# Designing a minibinder against a bacterial TfoX/Sxy family protein

The target was a bacterial TfoX/Sxy family protein: MRVSSKFKGSRFKVSAQKAPSLVMNKKDESFKDFVLDQLRELDDIDARRMFGGFGLYRDETFFGIIHKDRVYFKIDDSTVGEYRKRRMRPFRPNAKQTLKSYYQVPLEVLEDTERLGEWAAQAISCQKKIRNSTRRNKL

The starting minibinder had this sequence: DDPEEKEFLVFSAYYGSKGKYSIDELYAMSNRQLARLLLRLAKEAGDPGVAEKFEEMLENIIKREAAQ

All structures and effects on binding described here came from computer prediction, not laboratory measurement.

Design 1. With F11I and Y15L, both in helix 1, the binder was predicted to grip the target far better than the starting sequence, which could not be placed reliably. Ile11 settled among the target's Met50, Phe62, Ile65, Leu99, Tyr102 and Leu139, while Leu15 met its Phe51, Phe91 and Pro93. Smaller aliphatic side chains may have fitted these hydrophobic surfaces better than aromatic rings, though neither change could be credited alone. This design became the incumbent.

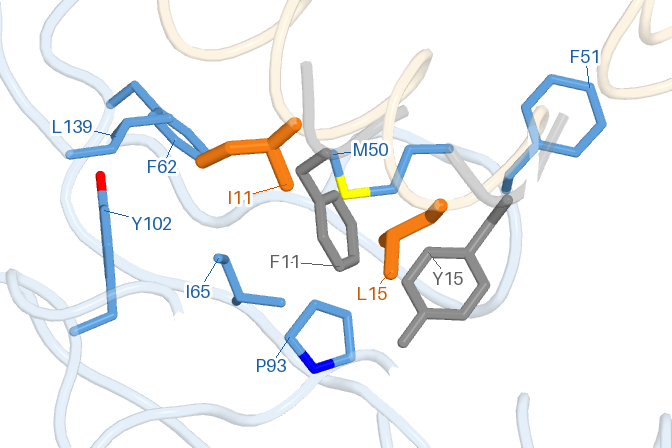
F11I and Y15L near target Met50, Phe51, Phe62 and Pro93, with old side chains in gray, new ones in orange and target residues in blue. These views use one predicted model apiece and draw its polar contacts as dashes; the text counts only contacts that most of the models share.

Design 2. Making Y27F in helix 2 gave a binder predicted to outperform the incumbent. Tyr27 had rested against the target's Leu139; Phe27 kept that contact and reached its Asn137 too. Elsewhere, the binder's Ala42 came against target Phe51. Removing the hydroxyl perhaps let the ring sit more comfortably, and the change was carried forward.

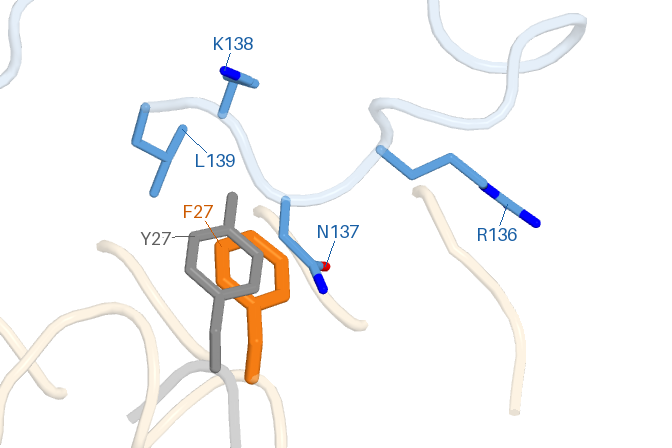
Y27F beside target Asn137 and Leu139.

Design 3. S12E, in helix 1, was expected to bind far more loosely than the incumbent. Like serine, glutamate touched the target's Met50 and hydrogen-bonded to its Phe51 backbone. The losses lay nearby: binder Glu7 parted from target Phe62 and Tyr102, and binder Phe8 from target Arg48. A longer side chain may have displaced the helix, a cost that a new hydrogen bond from binder Lys53 did not offset.

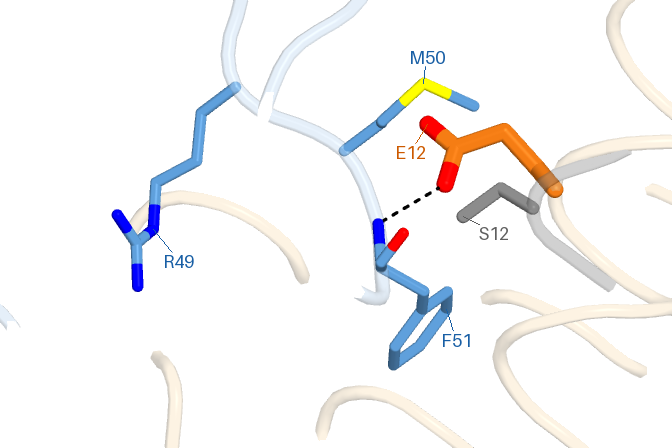
S12E beside target Met50 and Phe51.

Design 4. With F27S, the modelled grip on the target was worse. The helix 2 phenylalanine had lain against the target's Asn137 and Leu139, whereas serine made no lasting contact. It was probably too short to reach that loop, and Phe27 stayed.

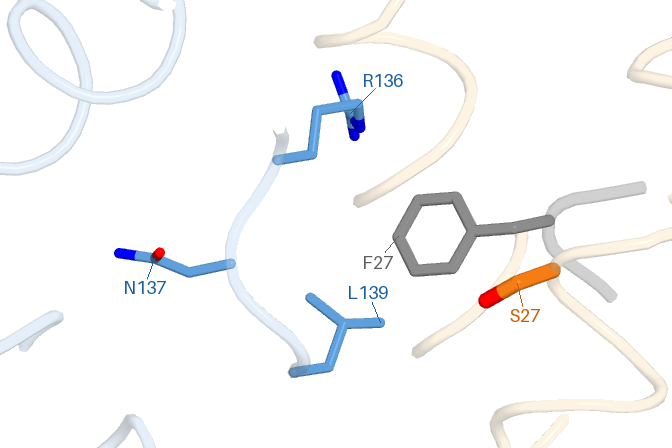
F27S near target Asn137 and Leu139.

Design 5. K53W, in helix 4, left the incumbent much the better binder in the prediction. Lys53 had only grazed the target's Arg48 and Arg49, while tryptophan lay against both. Aromatic rings often stack well with arginine, so the contacts did not explain this result. More contact did not guarantee a better design.

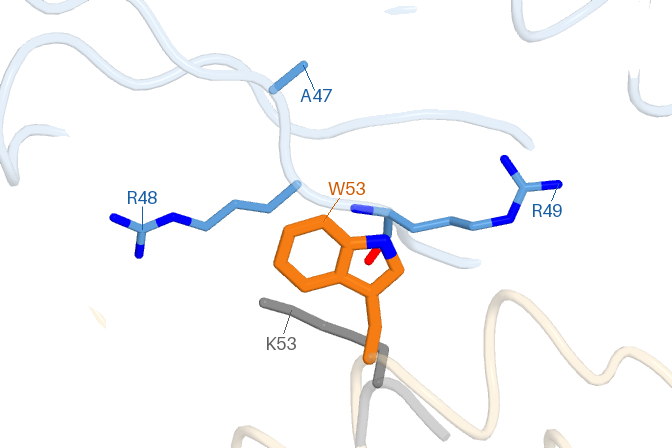
K53W beside target Arg48 and Arg49.

Design 6. E5R, in helix 1, gave looser predicted binding than the incumbent. Glu5 had no persistent partner on the target. Arginine formed a salt bridge with target Glu60 but also brought its positive charge close to target Arg48. Repulsion may have unsettled the interface: binder Phe8 left Arg48, binder Ala42 left target Phe51, and binder Glu4 lost its hydrogen bond to the target's Phe62 backbone.

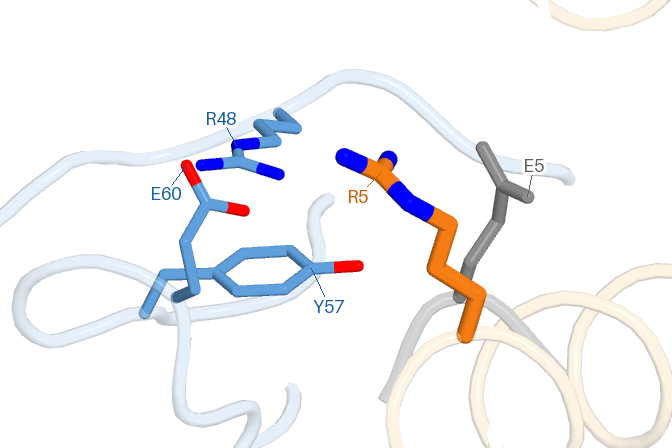
E5R near target Arg48 and Glu60.

Design 7. With P3V, at the start of helix 1, the binder was computed to hold the target less well. Proline had nestled against the target's Arg131 and Arg136. Valine kept neither contact, and the bond from binder Glu4 to the target's Phe62 backbone disappeared. Proline's rigid ring suits a helix's first turn and may have held this end in position.

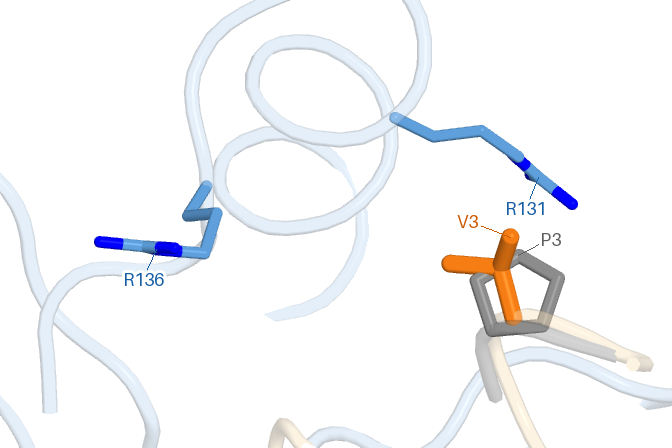
P3V near target Arg131 and Arg136.

Design 8. F27E produced a binder predicted roughly to match the incumbent. Glutamate only brushed the target's Asn137 and Leu139, where phenylalanine had made fuller contact. The contacts did not explain why glutamate was tolerated when serine and tyrosine had fared worse than phenylalanine, but a ring was evidently not essential here. Phe27 was retained.

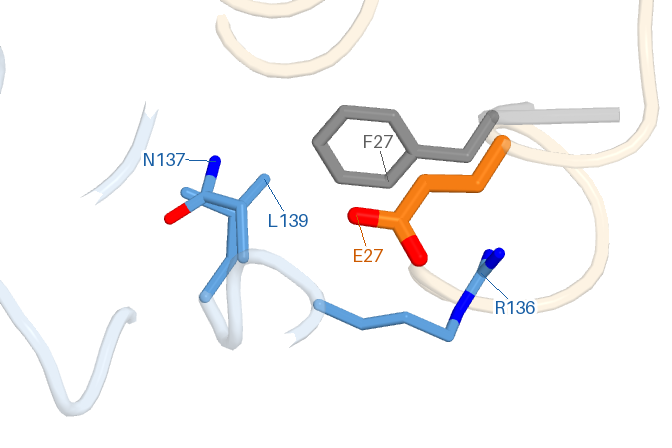
F27E near target Asn137 and Leu139.

Design 9. L15K in helix 1, together with L41R in helix 3, was expected to bind far more weakly than the incumbent. Both leucines had touched the target's Phe51, and Leu15 had also met its Phe91 and Pro93. The variant could not be positioned reliably on the target. Burying charges against hydrophobic residues is costly and was a plausible cause, although the two changes could not be separated.

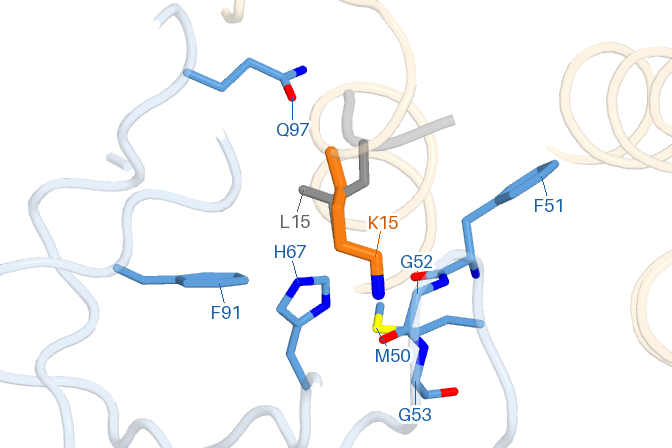
L15K, laid onto the earlier design's pose, near target Phe51 and Phe91.

Design 10. With A42L, in helix 3, the predicted grip was about the same. Both side chains touched the target's Phe51. The binder gained contacts from Glu7, Tyr14 and Ile23 to target Tyr102, Pro93 and Leu99, respectively, but lost Tyr14's backbone hydrogen bond to target Gln97 and Val50's contact with target Arg49. These shifts may have cancelled out, and alanine stayed.

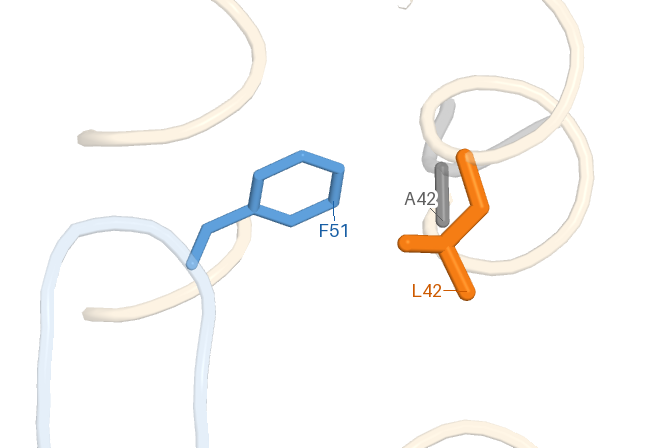
A42L beside target Phe51.

Design 11. After I11M, the incumbent remained by far the stronger predicted binder. Methionine preserved most of this helix 1 position's hydrophobic contacts but missed the target's Met50, and binder Glu4 again lost its bond to the target's Phe62 backbone. Being hydrophobic seemed insufficient: branched, compact isoleucine probably filled the pocket better than a flexible, unbranched chain.

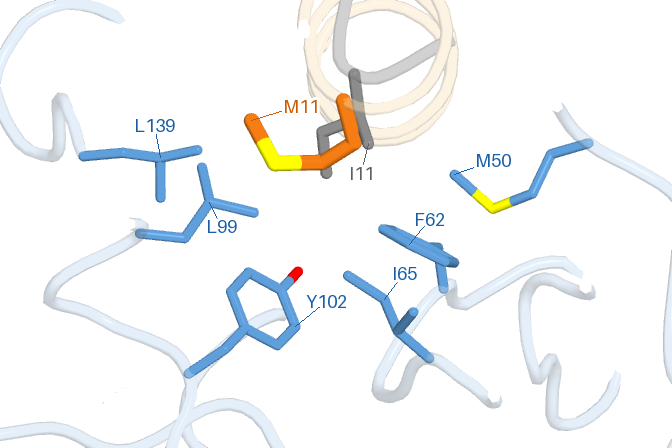
I11M among target Met50, Phe62, Ile65, Leu99, Tyr102 and Leu139.

Design 12. F8L in helix 1, paired with L38A in helix 3, gave far looser modelled binding. Leu8 kept the target's Tyr57 and Phe62 but not its Arg48 and Met50, while Ala38 scarcely reached target Phe51, which Leu38 had touched. Binder Ile11 also lost target Met50 and Ile65. Shrinking both side chains probably left gaps, despite a new salt bridge from binder Asp47 to target Arg49, but neither change could be blamed alone.

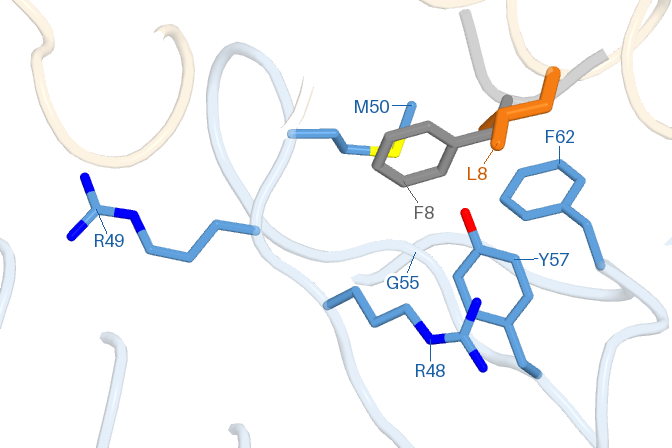
F8L near target Arg48, Met50, Tyr57 and Phe62.

Design 13. With E7Q, in helix 1, the binder was predicted to grip far worse. Glutamine retained glutamate's contacts with the target's Phe62 and Leu139 and its hydrogen bonds to target Tyr102 and Gln127. It could not keep the salt bridge to target Lys74, and binder Glu4's bond to the target's Phe62 backbone also went. Because the two side chains have nearly the same shape, the negative charge was probably what mattered.

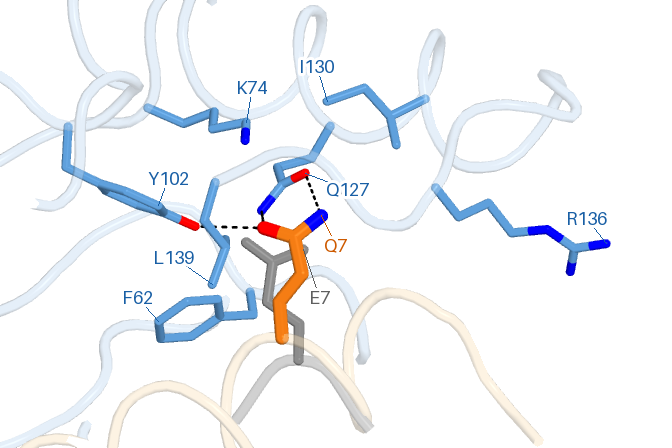
E7Q near target Lys74, Tyr102 and Gln127.

Design 14. K18L, in the loop after helix 1, left the incumbent far ahead in predicted binding. Lys18 had made only glancing contact with the target's Gln97, yet the leucine variant had no dependable placement. So faint a contact did not account for the loss; an effect on the binder's own loop was one possibility.

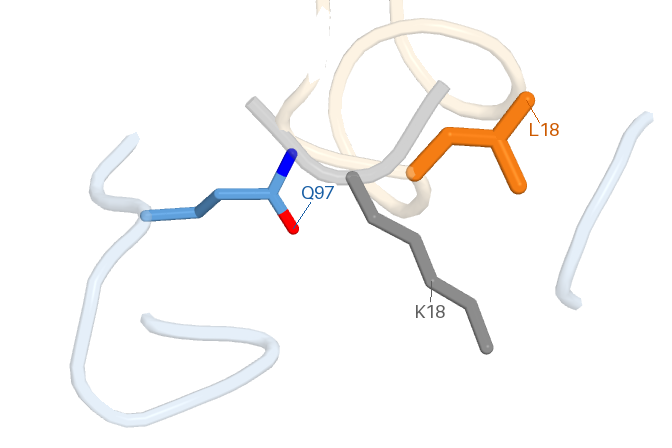
K18L, laid onto the earlier design's pose, near target Gln97.

Design 15. S12K was expected to bind much more loosely than the incumbent. Serine had sat against the target's Met50 and hydrogen-bonded to its Phe51 backbone, whereas with lysine no trustworthy complex emerged. Long side chains of either charge had now fared badly at this helix 1 position, suggesting limited room or a poor setting for any charge.

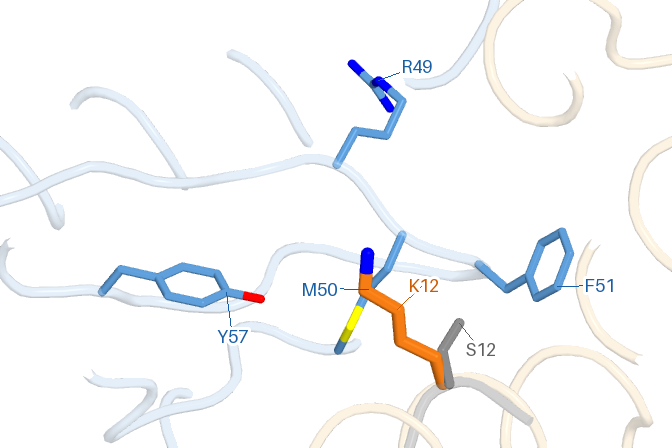
S12K, laid near target Met50 and Phe51.

Design 16. With F8Q, the computed grip was far worse. Glutamine hydrogen-bonded to the target's Tyr57 and still touched its Phe62, but gave up the ring's contacts with target Arg48 and Met50, as leucine had. Binder Glu7 traded its contact with target Phe62 for one with Tyr102, and the salt bridge from binder Asp47 to target Arg49 reappeared. This single change suggested that new polar bonds could not replace a broad aromatic surface here.

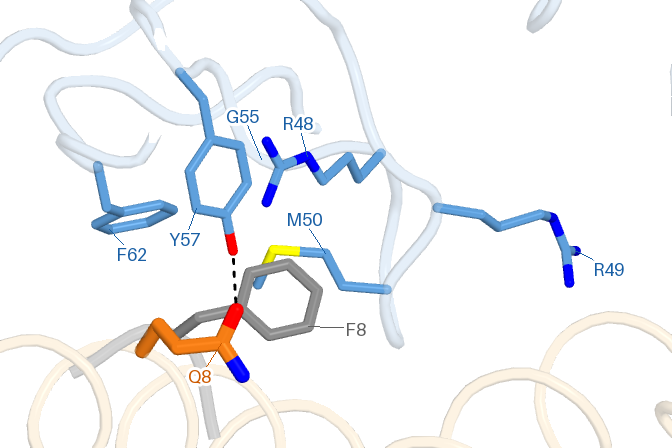
F8Q near target Arg48, Met50, Tyr57 and Phe62.

Design 17. Y14L, in helix 1, gave a binder predicted to outperform the incumbent by a wide margin. Tyrosine had lain against the target's Gln97 and Leu99, with its backbone hydrogen-bonded to Gln97. Leucine kept Leu99, reached target Pro93 and made its backbone bond to target Asn94 instead. The backbones of binder Tyr21 and Pro3 gained bonds to target Gln97 and Arg131, respectively, although binder Ile23 left target Leu139. The smaller side chain probably let this target loop settle more snugly, and the change was kept.

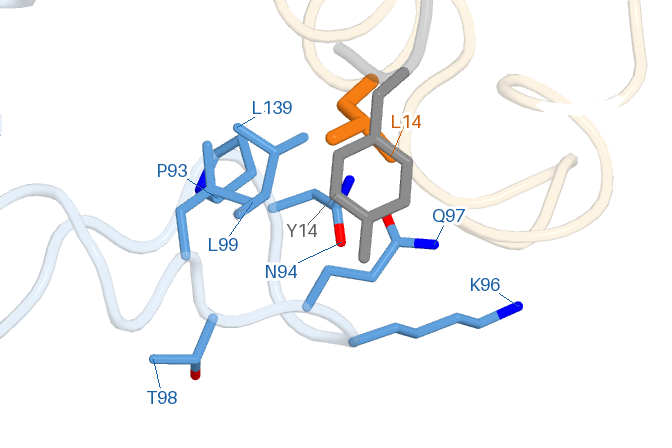
Y14L near target Pro93, Asn94, Gln97 and Leu99.

Design 18. P3S in helix 1, with L41F in helix 3, gave looser predicted binding than the incumbent. Serine only skimmed the target's Arg131, losing the backbone hydrogen bond there and the contact with target Arg136. Phe41 touched target Phe51 as leucine had, while binder Ile11 lost target Met50. The result agreed with P3V, but a contribution from L41F could not be excluded.

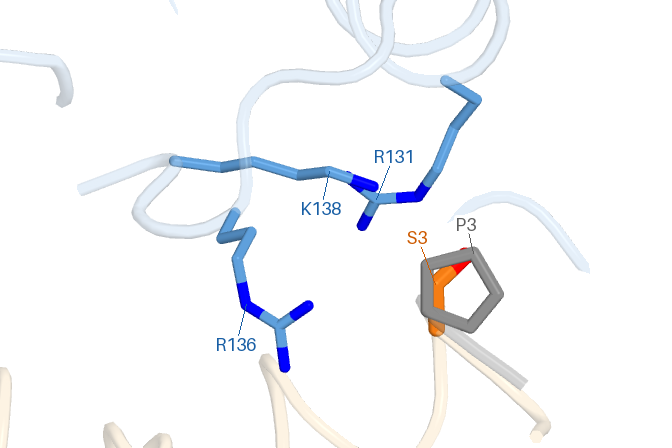
P3S near target Arg131 and Arg136.

The best binder overall was design 17, which carried F11I, Y14L, Y15L and Y27F. It had a confidently modelled interface and was predicted to bind far better than the starting sequence.

Its sequence was: DDPEEKEFLVISALLGSKGKYSIDELFAMSNRQLARLLLRLAKEAGDPGVAEKFEEMLENIIKREAAQ

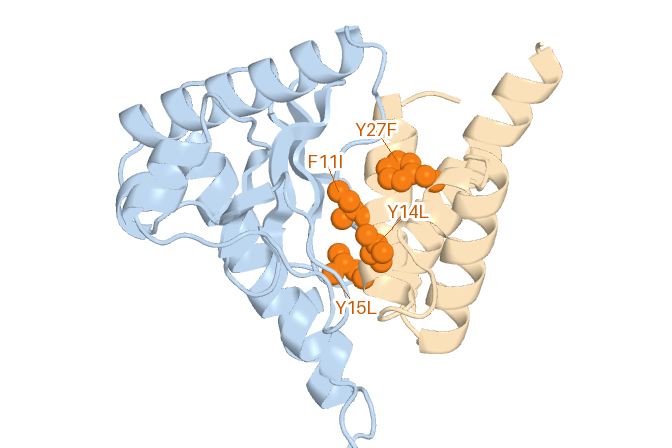
The final complex, with the target in pale blue, the binder in pale orange and side chains that differ from the start as orange spheres.

The predictions favored a binder whose first helix carried most of the interface through closely fitted hydrophobic side chains. Position 8 wanted an aromatic ring spanning the target's Arg48, Met50, Tyr57 and Phe62. Position 11 favored isoleucine in the pocket lined by target Met50, Phe62, Ile65 and Leu99. Leucines suited positions 14 and 15, beside the target's Pro93 loop, although Leu15 was never tested alone.

Around that core, the predictions favored proline at binder position 3, a small serine at 12, lysine at 18 and a negative charge at 7, facing target Lys74. Binder Glu4 and Glu7 both formed salt bridges with target Arg131 in the final model. The binder's Leu38, Leu41, Ala42, Val50 and Phe54 gathered around target Phe51. Positions 27 and 42 allowed some latitude, with glutamate matching phenylalanine at the former and leucine matching alanine at the latter.

The predictions argued against long, charged side chains at position 12, new charges around target Phe51, arginine at position 5 near target Arg48, tryptophan at 53, and removing the ring at 8 or the charge at 7. On this target, they rewarded a close fit of shape and charge more than added bulk or an extra polar bond.